# Design review: a minibinder for a Microviridae nonstructural protein

The starting design was a helical minibinder of 92 residues, modelled against a nonstructural protein from Microviridae sp., or possibly one domain of it.

Target sequence: MKYNMFSIYDEKAKAYLPPFILPETGMAIRTFSDCINSRDHQFSKHPQDYTLFKIANFNDDNGHIDQEHQPIGNGIEYKNPEQEQYDEPQT

Starting binder sequence: NDDDDDDDDERRKRRRREQALLEFLEVLAKDFLEEARDKAKKMPKKQAKELYRMIREFEKELEDVFKTKDHKAVMRVLVESWKKMMEFLSKQ

This is the structural model for those sequences.
């Protein structure tokens, strides 16, 4: 089975969170986006500080790792436009 | 107690990064379970009943492993739960 290996870079800490693996990249993106748009998640407080990276491919049949260090996207890119469009009413 | 404040600060920063991953894994577990329920809604009732039973087991196992605050253990349970679901789906 092929796994994707990811990490999240924290710009304020200047460090990566510990890595995690998933069979599909789509789930990593979905969950990252959900974290950015959640009211209760750390990532939603400062979305610009967090960047999702793909860091490797792992094949569990032969143990091969293909290193990759590719940014998937910064938290700002996943923030819902409607949240950015809310202005306070003048009243 | 240590008198070295720098070592304590580095331990605190490391724990914060591990906690940040755990918070992400909590949302990942919720998304995994939601996707599994969505698949069950699209199945014939007989097959969906078994998937709902598996989802309840996943929920219990995930709830228990999150109490450990060990992101490696959480990741292991998540990956194993995903593999079990995929194996079940492949037999349908």
């Amino acid at each position: 089975m092929k796994y994707n290996m990811f990490s999240i870079y924290d710009e304020k800490a200047k460090a990566y969170l510990p890595p995690f693996i998933l069979p599909e990249t789509g789930m990593a993106i979905r969950t990252f986006s959900d974290c950015i748009n959640s009211r209760d998640h750390q990532f939603s407080k400062h979305p610009q500080d967090y960047t999702l990276f793909k860091i490797a491919n792992f094949n569990d049949d032969n143990g091969h790792i293909d290193q990759e260090h590719q940014p998937i996207g910064n938290g700002i890119e996943y923030k819902n436009p409607e949240q950015e469009q809310y202005d306070e009413p003048q009243t | 107690n240590d008198d070295d404040d720098d070592d304590d600060d580095e331990r605190r920063k490391r724990r914060r990064r591990e906690q940040a991953l755990l918070e992400f894994l909590e949302v990942l577990a919720k998304d995994f379970l939601e996707e599994a329920r969505d698949k069950a809604k699209k199945m014939p009732k007989k097959q969906a009943k078994e998937l709902y039973r598996m989802i309840r087991e996943f929920e219990k196992e995930l709830e228990d492993v999150f109490k450990t605050k060990d992101h490696k253990a959480v990741m292991r349970v998540l990956v194993e739960s995903w593999k079990k679901m995929m194996e079940f789906l492949s037999k349908q």

The binder's first and third helices formed the interface. On the first, F24 sat among target I8, F20, T31, F32, C35 and F43, with binder V27 and L28 packed nearby. Binder E23 met target H41 and Q42, while binder D31 and E34 faced target R30. The third helix lay across target M1, Y3, P18, F20, I21, P23 and M27.

All structures and changes in binding described here were computed, and none was checked by measurement. Each design was made from the best design so far and compared with it.

## 1. E23→Y and K83→F

Binder E23 had packed against target H41 and hydrogen-bonded with H41 and Q42, while binder K83 had hydrogen-bonded to target Y3. With both made aromatic, predicted affinity was much lower, and the starting design was retained. Y23 only packed on target H41, and F83 lay against target M1 and Y3. Packing may have been poor compensation for the polar contacts, though neither edit was isolated.

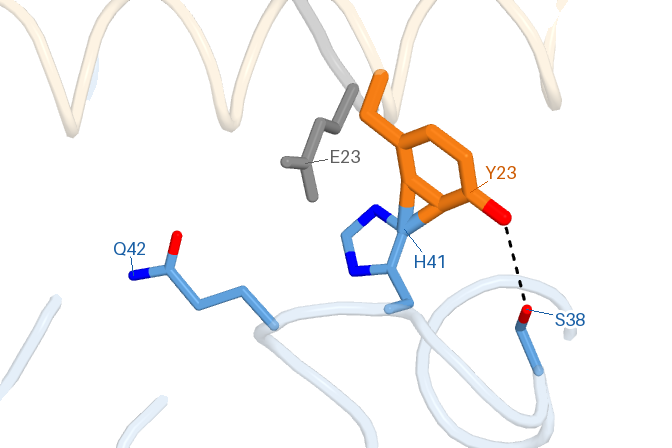
E23→Y near target S38, H41 and Q42, with the old side chain in gray, the new one in orange and target residues in blue. In every panel, a dashed line is a polar contact in that particular model; the description keeps to bonds found in a majority of the models.

## 2. L28→F

Binder L28 had rested on target L22, M27 and T31. Phenylalanine here ranked lower and was dropped. The ring kept those partners and added target P23, while binder E23 lost its backbone hydrogen bond to target H41. The bulkier side chain may have nudged the helix out of position despite touching more of the target.

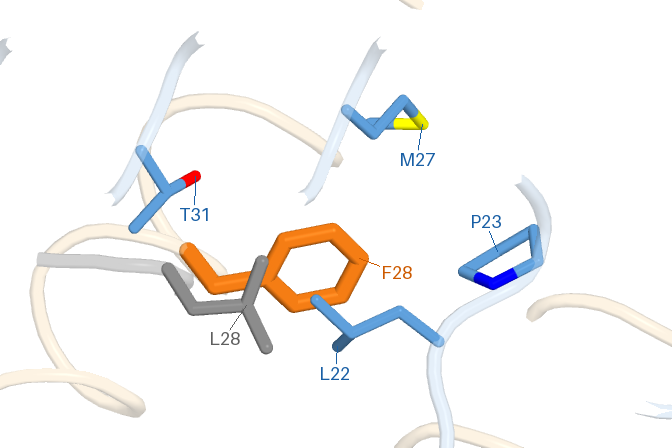
L28→F with target L22, P23, M27 and T31.

## 3. L21→Y and D31→H

Binder L21 had touched target P18. Binder D31 had packed on target R30 and hydrogen-bonded to T31, close to the like charge of target D34. The modelled interaction got much weaker, so the pair was discarded. Y21 gained a hydrogen bond to the backbone of target P19, and H31 one to target D34. However, binder R17 and A20 lost their packing on target A15 and L17, suggesting that one or both rings displaced the helix.

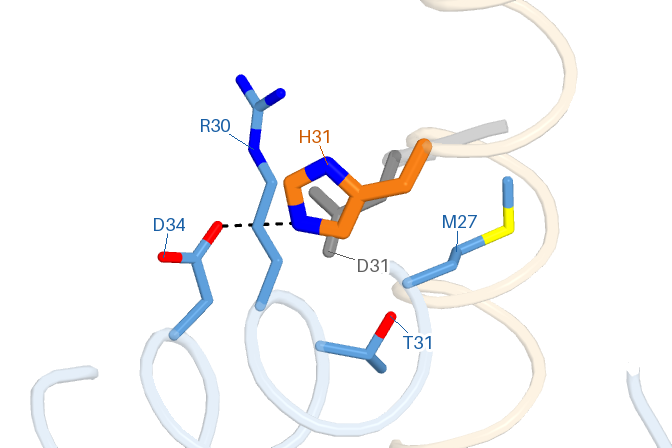
D31→H with target M27, R30, T31 and D34.

## 4. F24→L and E35→K

Binder F24 had filled the largely hydrophobic pocket around target F32, whereas binder E35 had only grazed target M27 and R30. These edits were predicted to be highly damaging and were not kept. K35 formed a salt bridge with target E24, but L24 no longer reached target I8 or F32. An underfilled pocket was the likelier cause, although the charge reversal may have contributed.

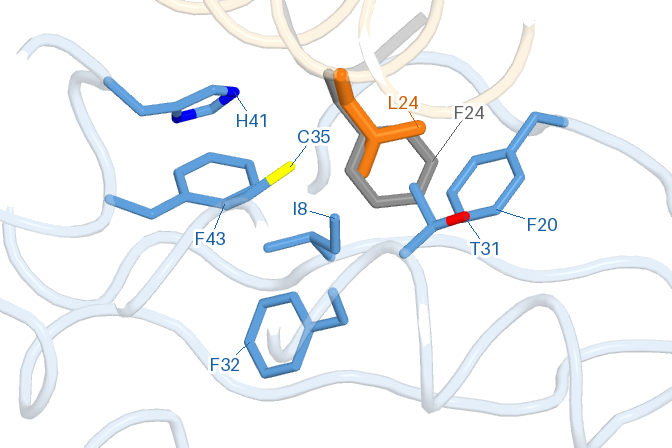
F24→L among target I8, F20, T31, F32, C35, H41 and F43.

## 5. L28→V

This edit shortened binder L28, which had contacted target L22, M27 and T31. The predicted effect was strongly negative, and leucine stayed. V28 retained target L22 and T31 but fell short of M27, and valine generally suits helices less well. Together with the phenylalanine result, this suggested a site closely matched to leucine's size and shape.

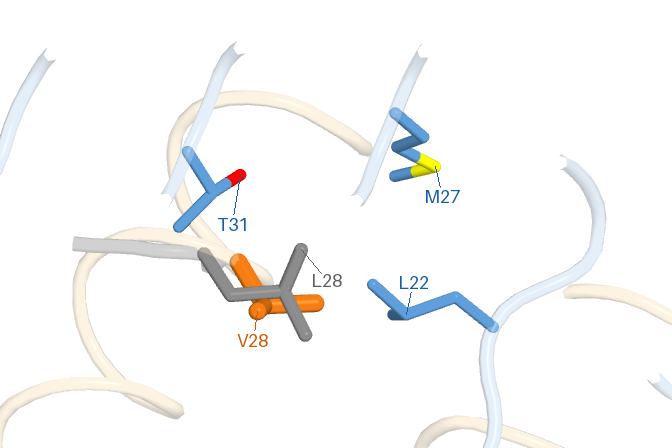
L28→V beside target L22, M27 and T31.

## 6. W82→F

On the third helix, binder W82 had packed against target P23 and M27. With phenylalanine, predicted affinity was higher, and this became the best design so far. F82 kept target P23 and exchanged M27 for L22. The smaller ring probably settled more comfortably against this nonpolar patch.

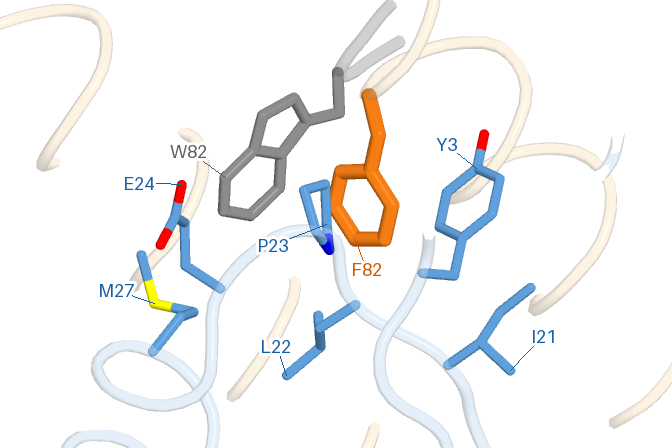
W82→F near target Y3, I21, L22, P23 and M27.

## 7. M75→Q

Binder M75 had lain on target F20 and I21. Glutamine left the ranking about the same and was not adopted. Q75 still packed on target F20, lost I21 and hydrogen-bonded to the backbone of target P19. The polar gain may have offset the lost packing.

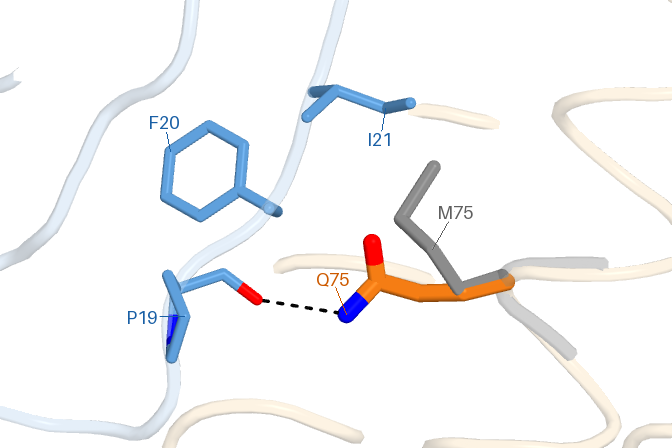
M75→Q with target P19, F20 and I21.

## 8. E23→M

At this stage, binder E23 had packing and a backbone hydrogen bond with target H41. Methionine was predicted to be tolerated, without a gain, so glutamate remained. M23 preserved the packing, although both it and binder F24 lacked the earlier backbone hydrogen bonds to target H41. Those bonds, and the negative charge, appeared dispensable in this setting.

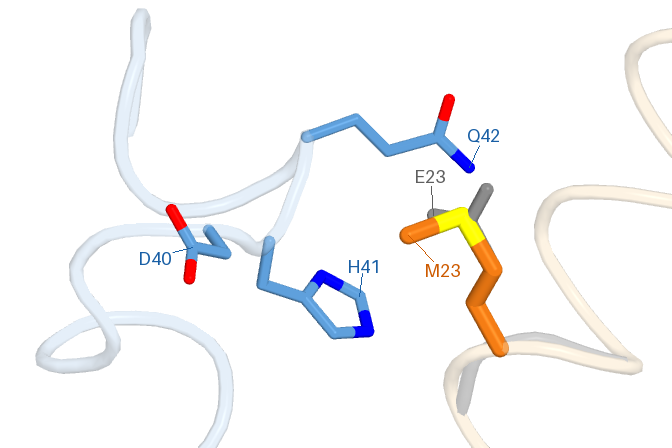
E23→M near target D40, H41 and Q42.

## 9. M86→E

Binder M86 had touched target M1. Predicted affinity was essentially unchanged with glutamate, and the edit was left behind. E86 packed on the same residue, suggesting that this peripheral contact did not require a hydrophobic side chain.

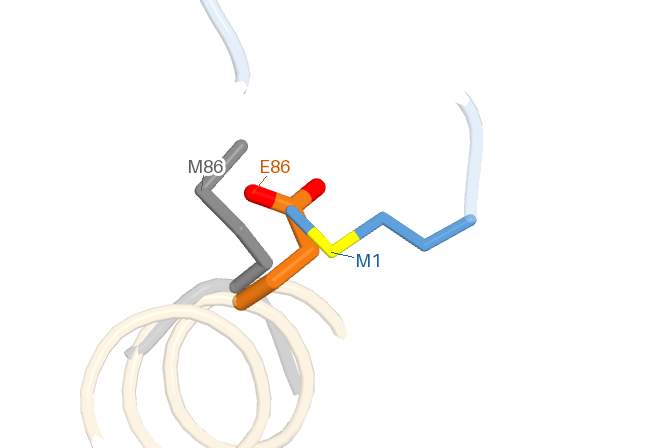
M86→E next to target M1.

## 10. R12→K and L22→A

Neither binder R12 nor binder L22 had made a lasting contact with the target. The design ranked lower and was set aside. The replacements also stayed clear of the target, while binder E23 lost its packing on target H41. Direct contacts did not explain the result, though removing leucine might have loosened the binder's own fold.

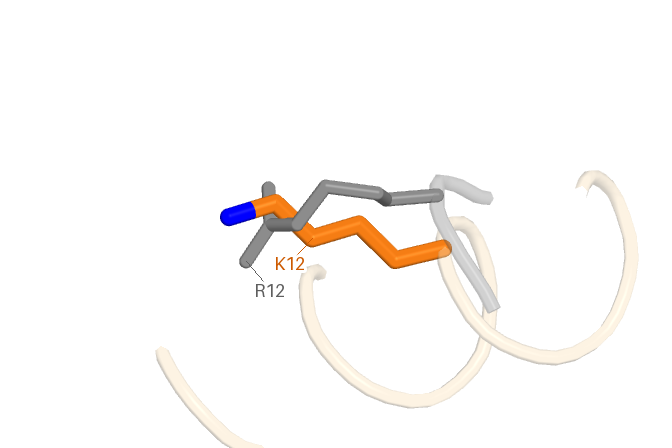
R12→K, with no target residue close enough to be drawn.

## 11. Q19→M and A20→L

Binder Q19 had no persistent target partner, and binder A20 had touched target L17. The pair was predicted to be advantageous, and both edits joined F82 in the best design so far. M19 remained away from the target, but L20 bridged target L17 and Q42. Binder E23 also gained packing on target Q42 and a hydrogen bond to its backbone. Leucine plausibly filled space that alanine had left open, but it was not tested separately.

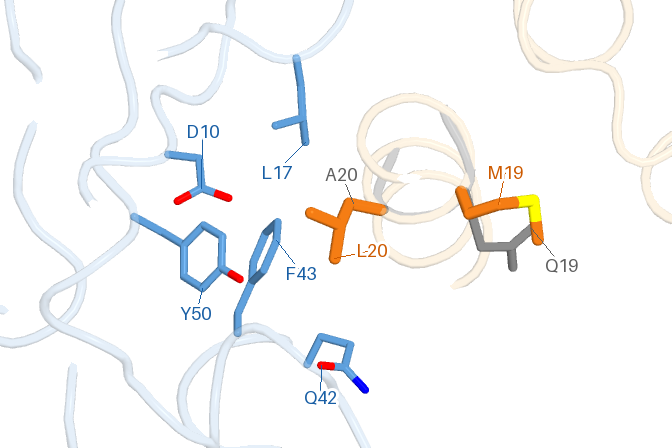
A20→L and Q19→M with target D10, L17, Q42, F43 and Y50.

## 12. E23→M

Now in a design carrying L20, binder E23 had packed on and hydrogen-bonded with both target H41 and Q42. The predicted effect of methionine was neutral, and it was not carried forward. M23 kept the packing and the backbone hydrogen bond to target H41 but lost the bond to Q42, while binder L20 reached target F43. A long, flexible side chain seemed sufficient here.

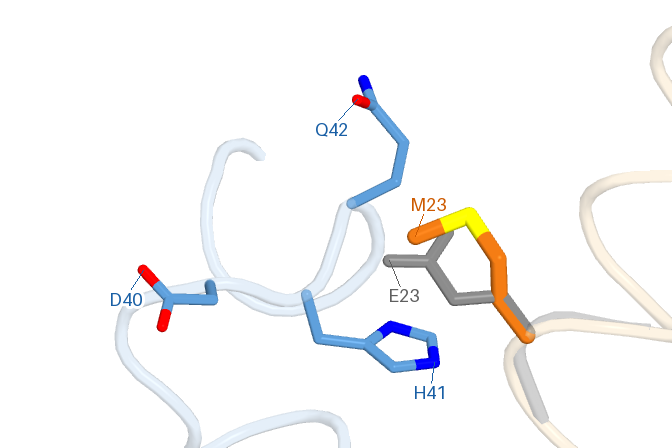
E23→M, in the design carrying L20, near target D40, H41 and Q42.

## 13. K83→R and M86→H

Binder K83 had by now formed a salt bridge with target D60, and binder M86 had stayed on target M1. The modelled interaction was about as strong after these edits, so neither was retained. R83 only brushed target M1, Y3 and D60, while H86 packed on M1. The salt bridge apparently contributed little.

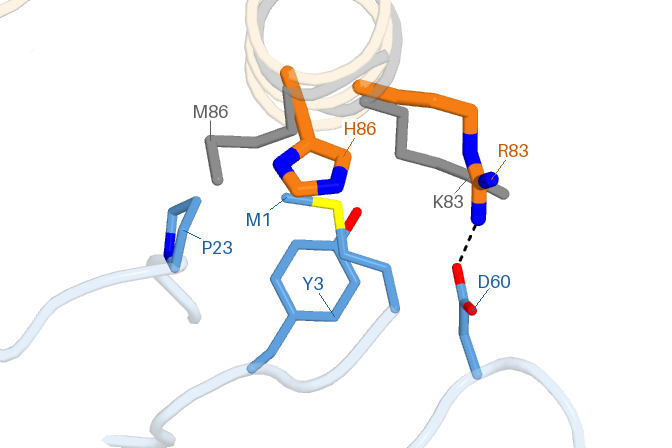
K83→R and M86→H with target M1, Y3, P23 and D60.

## 14. E23→M and E35→D

Binder E23 had engaged target H41 and Q42, and binder E35 had come to pack on target M27 and form a salt bridge with R30. This design ranked about level with the best design so far, which stood. M23 behaved as in design 12, and the shorter D35 scarcely reached target M27 or R30. The contacts of binder E35 therefore looked optional.

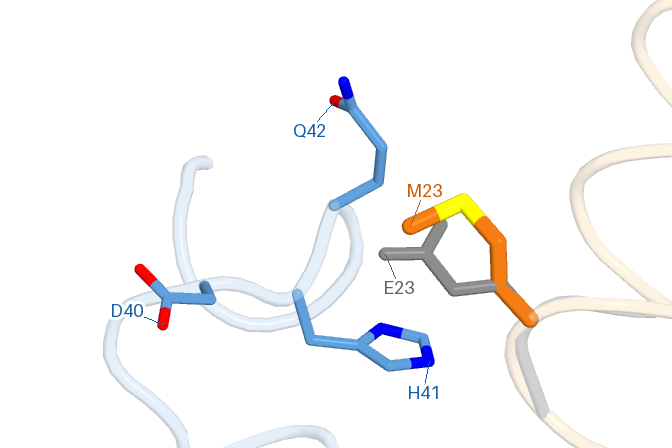
E23→M, from the design that also carried E35→D, with target D40, H41 and Q42.

## 15. L20→P and E35→H

Binder L20 had spanned target L17 and Q42, while binder E35 had contacted target M27 and R30. Predicted affinity was far lower, and both edits were rejected. P20 touched only target Q42, and H35 merely skimmed target R30. Binder R17, E23 and L28 lost packing on target A15, Q42 and M27, respectively. Proline lacks the backbone hydrogen that a helix needs, so distortion was a likely cause, although histidine's share was unresolved.

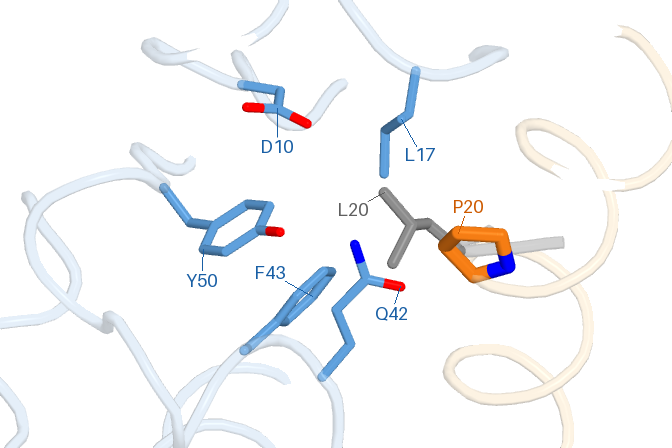
L20→P near target D10, L17, Q42, F43 and Y50.

## 16. D31→N and L51→F

Binder D31 had a salt bridge with target R30 and a hydrogen bond to T31, but sat near the negative target D34. Binder L51, on the second helix, had no regular target contact. The edits were predicted to be tolerated, with no advantage, and were not adopted. N31 hydrogen-bonded to target T31 and D34, F51 stayed off the interface, and binder F32 gained contact with target M27. Relief of charge repulsion may have balanced the lost salt bridge.

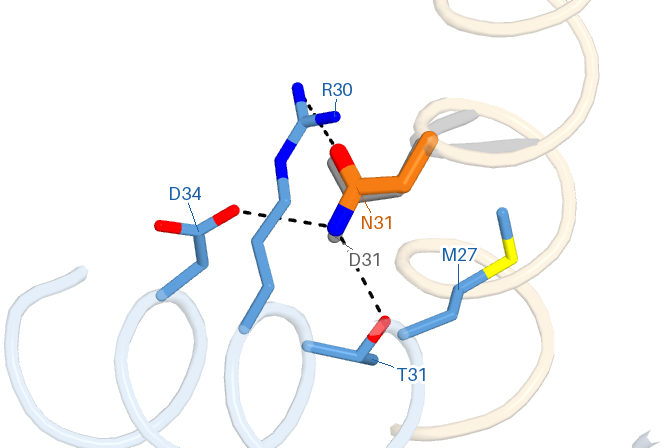
D31→N with target M27, R30, T31 and D34.

## 17. E23→V

Binder E23 had packing and hydrogen bonds with target H41 and Q42. With valine the modelled interaction got weaker, so glutamate was kept. V23 retained only the packing on target H41. Since methionine had been tolerated, valine's short reach and branching near the backbone were likelier explanations than the loss of charge.

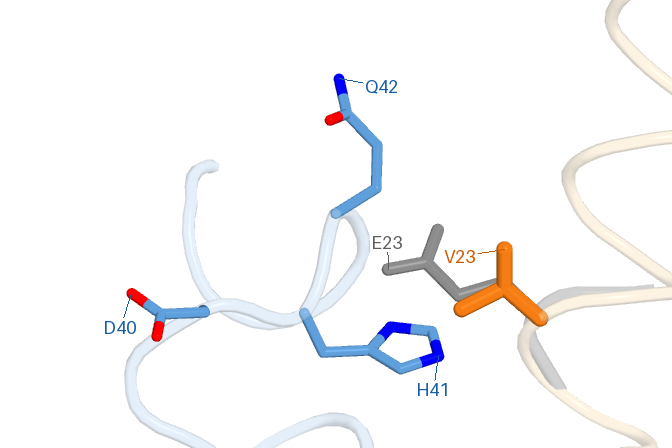
E23→V beside target D40, H41 and Q42.

## 18. E35→D

This edit alone shortened binder E35, which had packed on target M27 and paired with R30. Predicted affinity stayed about the same, and the edit was not taken up. D35 made only glancing contact with target R30, and binder L28 lost target M27. As in design 14, this salt bridge seemed expendable, perhaps because binder D31 and E34 also faced target R30.

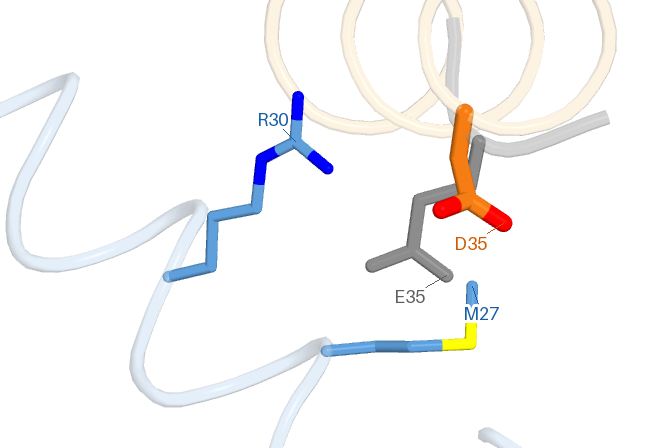
E35→D near target M27 and R30.

## The final design and what the target wants

The overall best was design 11, carrying Q19→M, A20→L and W82→F. It ranked far higher than the start, and its interface was predicted with confidence.

Final binder sequence: NDDDDDDDDERRKRRRREMLLLEFLEVLAKDFLEEARDKAKKMPKKQAKELYRMIREFEKELEDVFKTKDHKAVMRVLVESFKKMMEFLSKQ

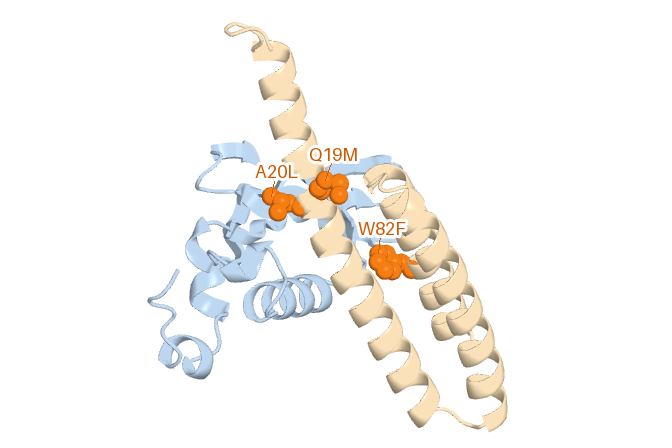
The final complex, with the target in pale blue, the binder in pale orange and side chains that differ from the start as orange spheres.

The predictions favored a closely fitted hydrophobic core. On the binder, that meant leucine at 28 against target L22, M27 and T31, and phenylalanine over tryptophan at 82 against target L22 and P23. Paired edits also pointed to phenylalanine at 24, deep in the pocket lined by target I8 and F32, and to leucine at 20, between target L17 and Q42, accompanied by binder M19.

At binder position 23, the predictions favored a long, unbranched side chain, glutamate or methionine, beside target H41 and Q42. Binder positions 31, 35, 75, 83 and 86 accepted some polar or charged alternatives, and individual salt bridges appeared to matter less than core fit.

The predictions argued against valine at binder 23 or 28 and phenylalanine at 28. With less certainty, because the edits were paired, they also disfavored proline at 20, a smaller residue at 24, new rings at 21, 23, 31, 35 or 83, and trimming binder L22, even though it lay outside the interface.